The target is a helix-turn-helix domain-containing protein from Ktedonobacterales, possibly just one domain of it, and the binder is an antibody Fv.

Target sequence: MSQRRSDVVLAPVMQSGDVPLLLLTITQAAQRLNVSRSLLYDLVLSGEMVSIKIKKARRIPVAELEAFIQKQLQGGKDDE

Starting heavy and light chains: VH: QVQLQQSGAEVMKPGASVKISCKGTGYTFTDYNIEWVKQRPGHGLERIGEIEPYEGTTNYNEKFRGKATFTADKSSKTAYMQLSSLTSEDSAVYYCARDNFRFGSFDYWGQGTSVTVSS VL: DVLMTQTPLSLPVSLGDQASISCRSSQSYDGNDLNNSLEWYLQKPGQSPKLLIYKVSNRASGVPDRFSGSGSGTDFTLKISRVEAEDLGVYYCFQEYGSSMTFGGGTKLEIK

Predicted starting complex, target first:
């Protein structure tokens, strides 16, 4: 449990001195969403999760994870 | 034919480091992650972590953070695992495996590398 | 981490019997993610493990149709419809849920 909000506010979503990753591997993205890589990749293949390629390396933007979560909170898959 | 060929058995002293290799042939090496797995007698299988060989990005089981270090060499199609500060608890057979995630997290396995930490 | 409990620990059978091996997760899921990740492996004596089943019920290439996987939620089962001598070994389930990627403890299949 956090003892105080001021102690926990040490940039929980903002960088403190290091630049956080903008792009995640499939494994990293699945871990951030607390799902399997298989489920995450199914979302990518269906178009529900946008990915990009840098040369041959597939990556998931952190902004796309945030957008996906926002869609689930506001209307879920029915808004597709 | 997909094959993962591992380096030979190692007998090590406590406190030393060891580096195990895993060469992948019969497929496009950079298209699949390489997983590493530990098997001690009586303890079953434990996942150590993975490496994406194209860029060298790694993901470790937290239990093995600081113990295991993964690297890969695209040109030789070889992944490596280094184990540091060896103790008797590191005596095990270590496997590499190809990660085909939607079609099996460990779809092809190397033959295993026995590491024995004596004394 | 998600704990995967396999039962029984040891399963002696006669050739030709049906065998059933259980894998139960410590997490109570609504089921969808384990239904996308649960895998089964066989390690025969003196050999590396081999993939049998992925995504709960899909047989890997070259796996005989006497092997079948099923289950959902927290409870998963591997069945062997007619046990053959070559089926001896230790069976492991494997799950992936977020950062938890764990094997079950194993079930040893023994021929009487």
């Amino acid at each position: 449990m956090s003892q105080r909000r001021s102690d926990v506010v040490l940039a929980p979503v903002m960088q403190s001195g290091d630049v956080p990753l903008l792009l995640l591997t499939i494994t990293q993205a699945a871990q951030r969403l607390n799902v399997s890589r298989s489920l995450l990749y199914d979302l990518v293949l269906s178009g529900e999760m946008v990915s990009i390629k840098i040369k041959k390396a597939r990556r998931i933007p952190v902004a796309e994870l945030e957008a996906f979560i926002q869609k689930q909170l506001q209307g879920g898959k029915d808004d597709e | 034919q997909v094959q993962l060929q591992q380096s030979g058995a190692e007998v090590m002293k406590p406190g030393a480091s060891v580096k195990i290799s895993c060469k992948g042939t019969g497929y496009t090496f950079t298209d699949y992650n390489i997983e590493w797995v530990k098997q001690r007698p009586g303890h079953g299988l434990e996942r150590i972590g993975e490496i994406e060989p194209y860029e060298g990005t790694t993901n470790y089981n937290e239990k093995f953070r600081g113990k295991a270090t993964f690297t890969a060499d695209k040109s030789s199609k070889t992944a490596y695992m280094q184990l540091s500060s060896l103790t008797s608890e590191d005596s095990a057979v270590y496997y590499c495996a190809r990660d085909n995630f939607r079609f099996g997290s460990f779809d092809y396995w190397g033959q295993g590398t026995s590491v024995t930490v004596s004394s | 981490d998600v704990l995967m409990t396999q039962t029984p620990l040891s399963l002696p059978v006669s050739l030709g019997d049906q065998a059933s091996i259980s894998c139960r997760s410590s997490q109570s899921y609504d089921g969808n993610d384990l239904n996308n990740s649960l895998e089964w492996y066989l390690q025969k004596p003196g050999q590396s493990p081999k993939l049998l089943i992925y995504k709960v019920s899909n047989r890997a290439s070259g796996v005989p149709d006497r092997f079948s996987g099923s289950g959902s939620g927290t409870d998963f089962t591997l069945k062997i419809s007619r046990v053959e001598a070559e089926d001896l070994g230790v069976y492991y389930c494997f799950q992936e849920y977020g950062s938890s990627m764990t094997f079950g403890g194993g079930t040893k299949l023994e021929i009487k």

Numbering runs sequentially along each chain, without an antibody scheme. The site on the target includes helical residues T27, Q31, R37, Y41 and D42, loop residues T25, N34 to S36 and K56, and the strand from A57 to R59.

All structures and binding outcomes here are computed predictions about the interface, untested by experiment. Each step mutates the incumbent, the best design so far, and is compared with it.

## Step 1: Heavy 33

Q: What does heavy N33->L do in CDR-H1?

A: Predicted binding is essentially unchanged. Asparagine and leucine both only graze target T27 and R37, so the switch from polar to hydrophobic probably has little to act on. The starting design remains the incumbent.

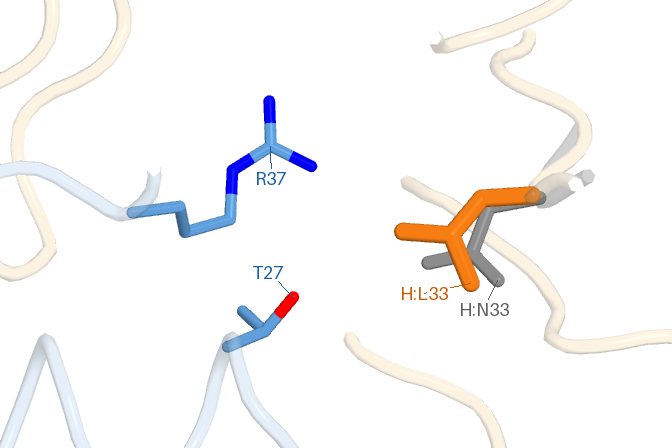
Heavy N33->L beside target T27 and R37, with the old side chain gray, the new one orange and target residues blue. Only one of the repeated predictions is pictured each time, with dashes for its possible hydrogen bonds; the discussion ignores those that don't recur across predictions.

## Step 2: Heavy 50 and 101, light 97

Q: How do heavy E50->Y, heavy F101->M and light Y97->N fare together?

A: Predicted affinity decreases, and the set is dropped. Beforehand, heavy E50 hydrogen-bonds to target T27 and forms a salt bridge with target R37, heavy F101 rests against target R37 and Y41, and light Y97 meets target N34. The mutant cannot be placed reliably, so its contacts are unknown and no single mutation can be blamed.

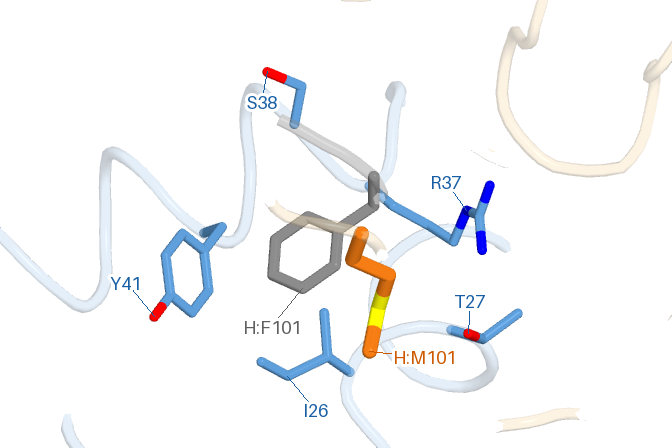
Heavy F101->M with target I26, R37 and Y41.

## Step 3: Heavy 54 and 57, light 97

Q: What about heavy Y54->E and T57->V in CDR-H2, with light Y97->L in CDR-L3?

A: Predicted binding is improved, and all three enter the incumbent. Heavy E54 keeps the tyrosine's contacts with target K56 and A57 but loses target K55. Heavy V57 lies against target T25, as threonine does. Light L97 only brushes target N34 and V35, where tyrosine packs against N34. An acid near lysines may help, as may a less polar partner for target T25, but the effects are not separated.

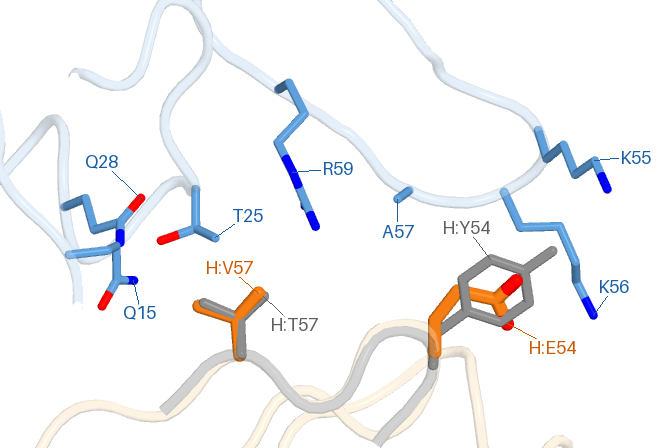
Heavy Y54->E and T57->V with target T25, K55, K56 and A57.

## Step 4: Heavy 59

Q: Heavy N59->K adds a positive charge to CDR-H2. What follows?

A: Predicted affinity decreases sharply, so asparagine stays. Both residues touch target T27 and hydrogen-bond to target Q31, although elsewhere light E96 loses its packing against target S36. That hardly explains so large a drop. A long cation may be unwelcome on this arginine-bearing face.

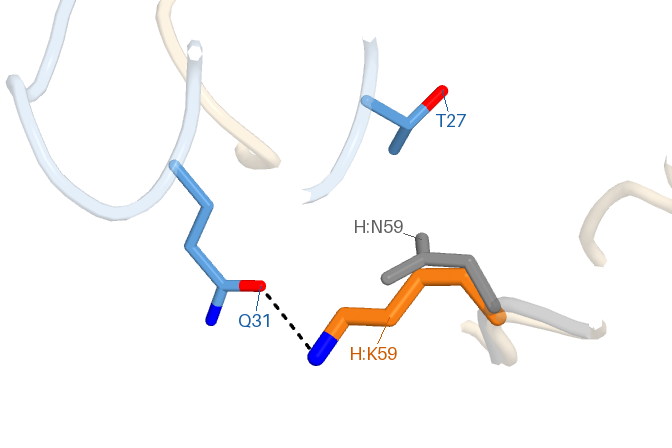
Heavy N59->K beside target T27 and Q31.

## Step 5: Heavy 50 and 101, light 98

Q: Suppose we combine heavy E50->Q, heavy F101->L and light G98->Y?

A: Predicted binding is reduced, and none is kept. Heavy Q50 retains the hydrogen bond to target T27 but, being neutral, loses the salt bridge to target R37. Heavy L101 keeps the incumbent's contacts with target I26 and R37 and adds target Y41. Light Y98 leans on target N34, giving up a backbone hydrogen bond to target V35. Either lost polar contact could contribute.

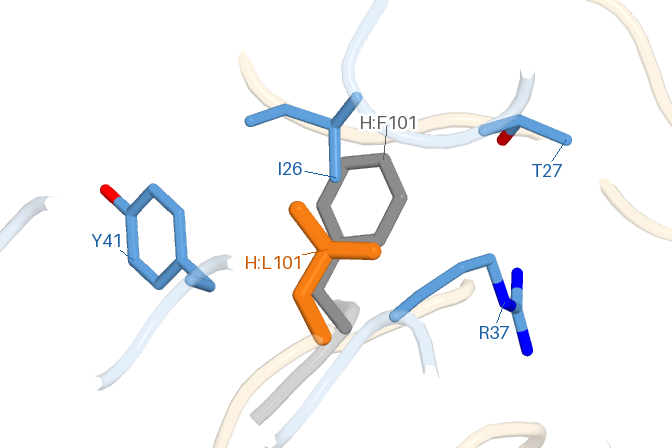
Heavy F101->L among target I26, T27, R37 and Y41.

## Step 6: Heavy 102

Q: Heavy R102->K exchanges one cation for another in CDR-H3. Does it matter?

A: Yes, predicted affinity increases, and lysine is carried forward. Both side chains lie against target Y41 and L45, but only arginine forms a salt bridge with target D42. The contacts do not explain the gain, though they suggest this bridge is dispensable.

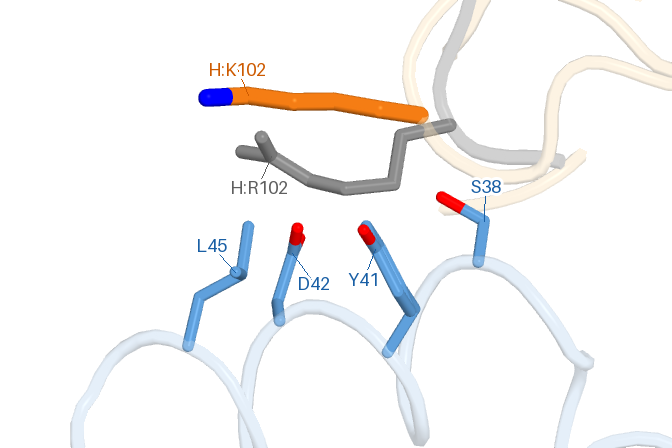
Heavy R102->K near target Y41, D42 and L45.

## Step 7: Heavy 57

Q: What happens when heavy V57->H puts a ring into CDR-H2?

A: Predicted binding is greatly reduced, and the incumbent stands. Histidine touches target T25 just as valine does, so no lost contact accounts for the result. Its larger, more polar ring may fit this spot poorly.

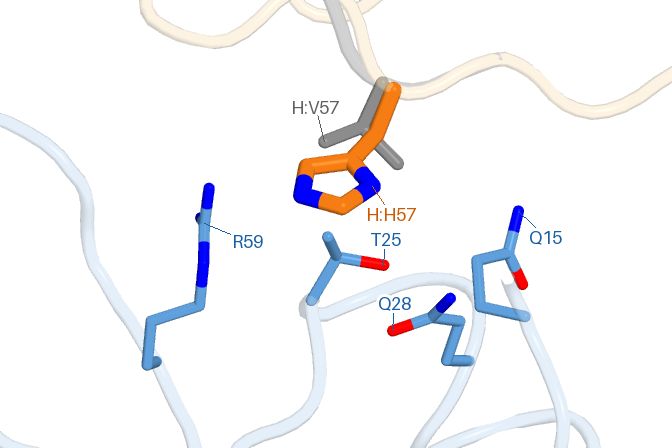
Heavy V57->H with target T25, Q28 and R59.

## Step 8: Heavy 99

Q: Heavy D99->F replaces an acid with an aromatic ring in CDR-H3. Which way does the prediction move?

A: Predicted affinity increases, making this the new incumbent. Aspartate's salt bridge with target R37 gives way to packing against that residue, while heavy K102 loses contact with target L45. Arginine offers a flat charged group and an aliphatic stem, both suitable partners for a ring. With other binder acids already around it, covering it may be worth more than another charge.

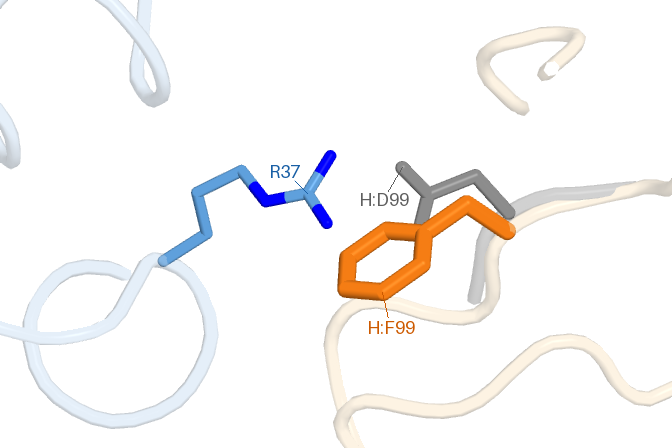
Heavy D99->F beside target R37.

## Step 9: Light 98

Q: How does CDR-L3 respond to light G98->P?

A: Predicted binding is reduced, so glycine remains. In the incumbent it only skims target N34, V35 and S36, whereas proline packs against target A30, Q31 and V35. Proline restricts the backbone and removes its amide hydrogen, which may cost more than the added packing returns.

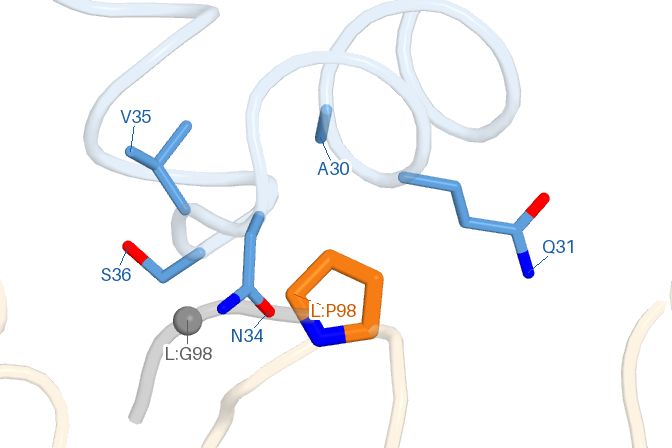
Light G98->P near target A30, Q31 and V35, with the old binder laid onto the new pose.

## Step 10: Heavy 99

Q: What if heavy F99->E returns an acid to this CDR-H3 position?

A: Predicted binding is about unchanged, and phenylalanine stays. Glutamate preserves the packing against target R37 and adds a salt bridge. Since aspartate offers only the bridge, the likely advantage of both larger residues is their reach along the arginine.

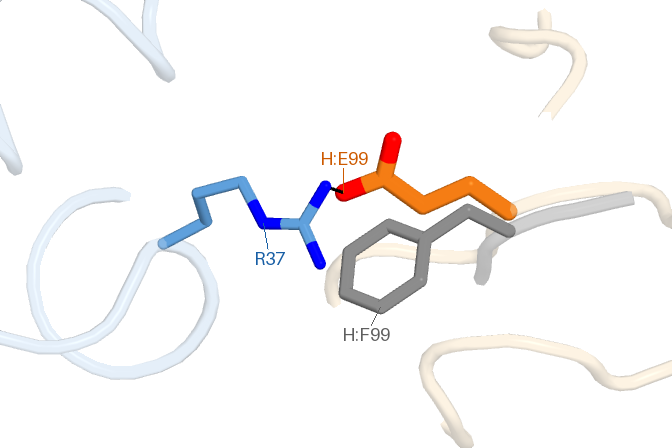
Heavy F99->E next to target R37.

## Step 11: Heavy 57

Q: Heavy V57->G removes a CDR-H2 side chain altogether. With what result?

A: Predicted affinity decreases, and valine is retained. Glycine scarcely reaches target T25. Heavy E55 gains contact with target A57, and heavy F101 and K102 gain backbone hydrogen bonds to target S38, without making up the difference. Taken with histidine, this suggests a need for a compact side chain that fills the space.

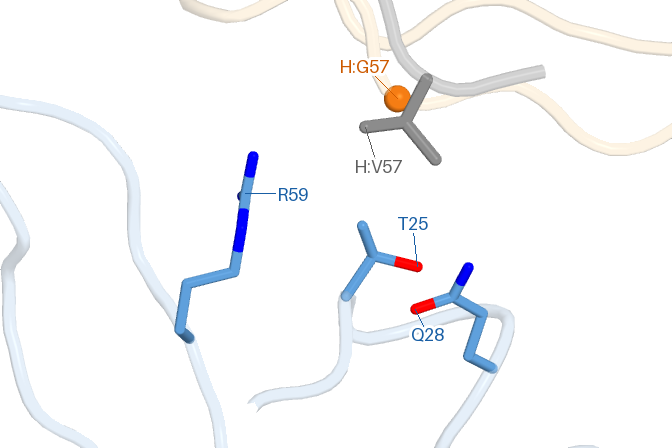
Heavy V57->G with target T25, Q28 and R59.

## Step 12: Light 99

Q: What comes of light S99->N in CDR-L3?

A: Predicted affinity holds about level, leaving the incumbent in place. Asparagine keeps serine's packing against target Q31 and adds a hydrogen bond to it. Such a bond may merely replace those that both groups make with water.

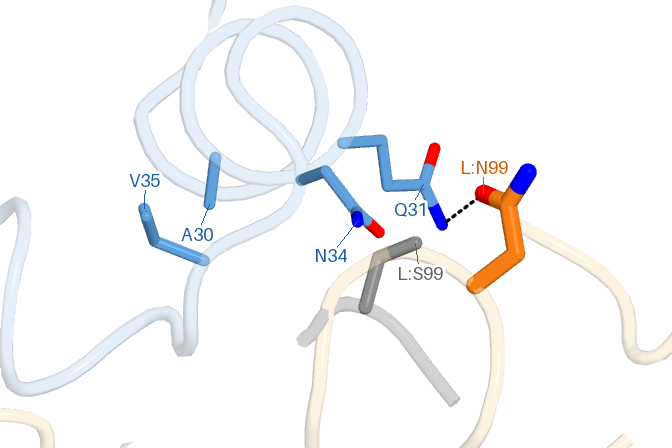
Light S99->N near target Q31 and N34.

## Step 13: Light 96

Q: And light E96->P, in the same loop?

A: Predicted binding is reduced, and the mutation is discarded. Glutamate packs against target S36 and R37, hydrogen-bonds to that arginine's backbone and pairs with its charge. Proline can make neither polar interaction and only grazes target S36. Light L97 picks up packing against that serine, apparently too little to compensate.

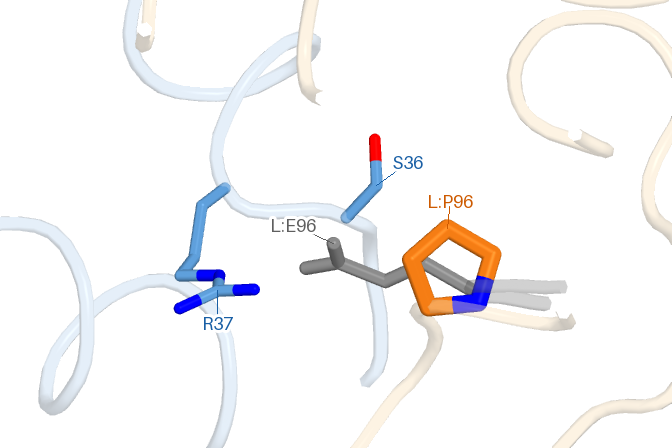
Light E96->P beside target S36 and R37.

## Step 14: Light 34

Q: Does light L34->F in CDR-L1 make a difference?

A: Predicted binding is effectively unchanged, so leucine stays. It makes only a glancing contact with target S36, and phenylalanine finds no lasting partner. The position seems peripheral to the interface.

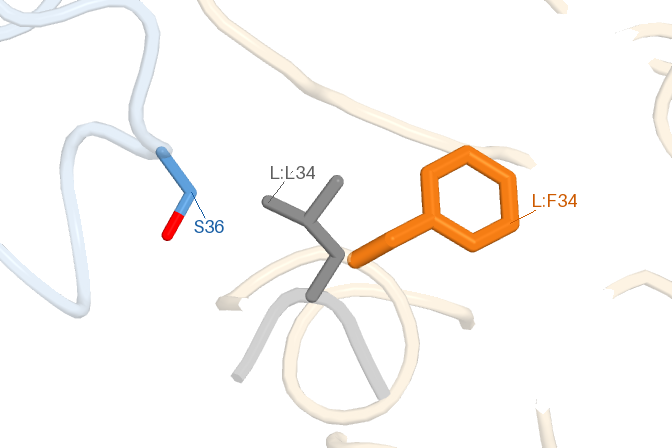
Light L34->F with target S36.

## Step 15: Heavy 35

Q: Heavy E35->D shortens an acid in CDR-H1. What is the effect?

A: There is no clear change in predicted affinity, and glutamate remains. Either acid forms a salt bridge with target R37, so length appears negotiable. Hydrogen bonds also appear from heavy F101 and light K55 to target S38, and from light S37 to target S36, with no evident net benefit.

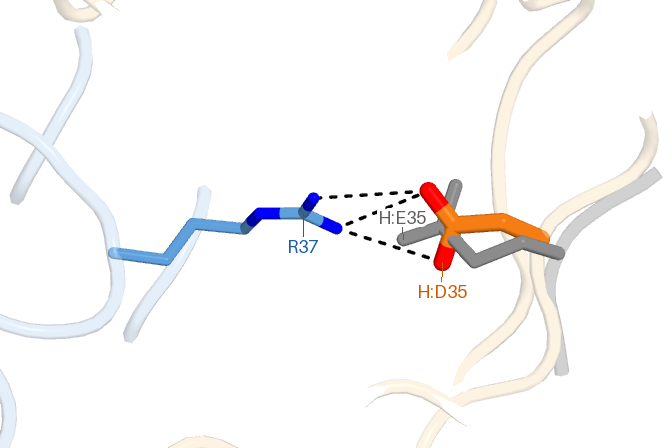
Heavy E35->D beside target R37.

## Step 16: Heavy 54

Q: What if heavy E54->M takes a charge out of CDR-H2?

A: Predicted binding is roughly unchanged, and the incumbent holds. Methionine lies against target K56 and A57 just as glutamate does. Negative charge therefore seems optional here, which weakens the electrostatic explanation offered in step 3.

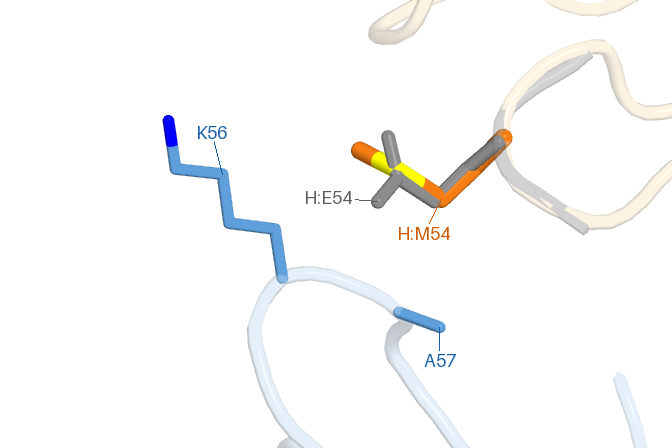
Heavy E54->M with target K56 and A57.

## Step 17: Heavy 52 and 54, light 101

Q: Where do heavy E52->D, heavy E54->I and light M101->F lead together?

A: Predicted affinity decreases, and all three are left behind. Heavy D52 loses the salt bridge to target R59, plausibly because aspartate is too short. Heavy I54 keeps contact with target A57 but loses target K56. Light F101 packs against target R37, as methionine does. The broken bridge is a reasonable suspect, though it is not tested alone.

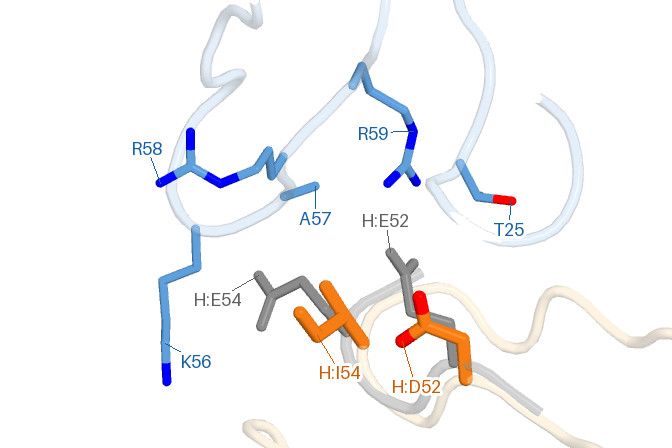
Heavy E52->D and E54->I with target K56, A57 and R59.

## Step 18: Heavy 57 and 59, light 99

Q: What do we get from heavy V57->Y, heavy N59->V and light S99->G?

A: Predicted binding is greatly reduced, and the incumbent stays. Heavy Y57 keeps contact with target T25 and also reaches target R59. Heavy V59 still touches target T27 but loses the hydrogen bond to target Q31, while light G99 gives up most of serine's contact with that glutamine. Bulk at heavy 57 and a looser hold on target Q31 may both contribute.

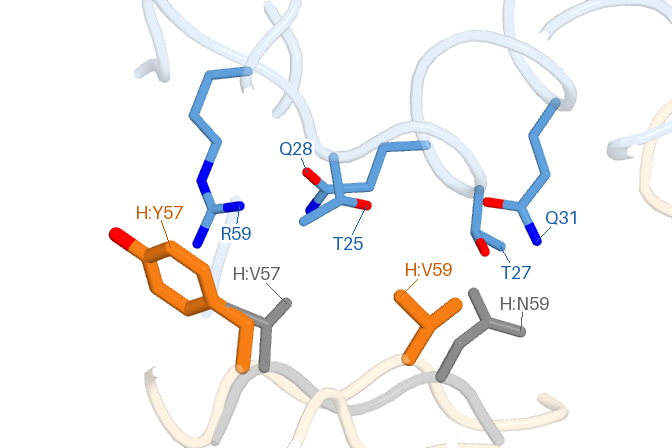
Heavy V57->Y and N59->V with target T25, T27, Q31 and R59.

## The resulting design

The best design overall is the incumbent from step 8: VH: QVQLQQSGAEVMKPGASVKISCKGTGYTFTDYNIEWVKQRPGHGLERIGEIEPEEGVTNYNEKFRGKATFTADKSSKTAYMQLSSLTSEDSAVYYCARFNFKFGSFDYWGQGTSVTVSS VL: DVLMTQTPLSLPVSLGDQASISCRSSQSYDGNDLNNSLEWYLQKPGQSPKLLIYKVSNRASGVPDRFSGSGSGTDFTLKISRVEAEDLGVYYCFQELGSSMTFGGGTKLEIK

It carries heavy Y54->E, T57->V, D99->F and R102->K, plus light Y97->L. Its predicted binding is greatly improved over the start, and its interface is modelled with confidence.

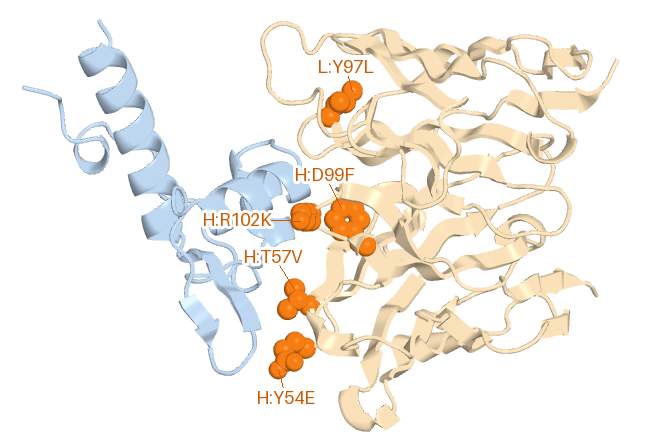
The whole final complex, with the target pale blue, the binder pale orange and side chains that differ from the start as orange spheres.

## What this target wants

The predictions favor a binder that surrounds target R37 with both charge and packing. Heavy E35, heavy E50 and light E96 supply the acids, with aspartate also serving at heavy 35. Heavy F99, heavy F101 and light M101 supply cover, and heavy F101 extends to target I26 and Y41. At heavy 99, phenylalanine and glutamate do about equally well, and the shorter aspartate less well. Framework residue heavy R47 puts a like charge near target R37, but no step tests it.

Around this center, the favored design has a compact valine at heavy 57 against target T25, and small polar residues at heavy 59 and light 99 against target Q31. Heavy E52 pairs with target R59, and light K55 with target D42. Lysine is preferred to arginine at heavy 102, for reasons the contacts leave open. Heavy 33, heavy 54 and light 34 tolerate the single mutations tried.

The predictions argue most strongly against histidine at heavy 57 and lysine at heavy 59, and also against glycine at heavy 57 and proline at light 96 or 98. Disrupting the salt bridges of heavy E50 or E52 looks risky too, although that evidence comes only from combined mutations.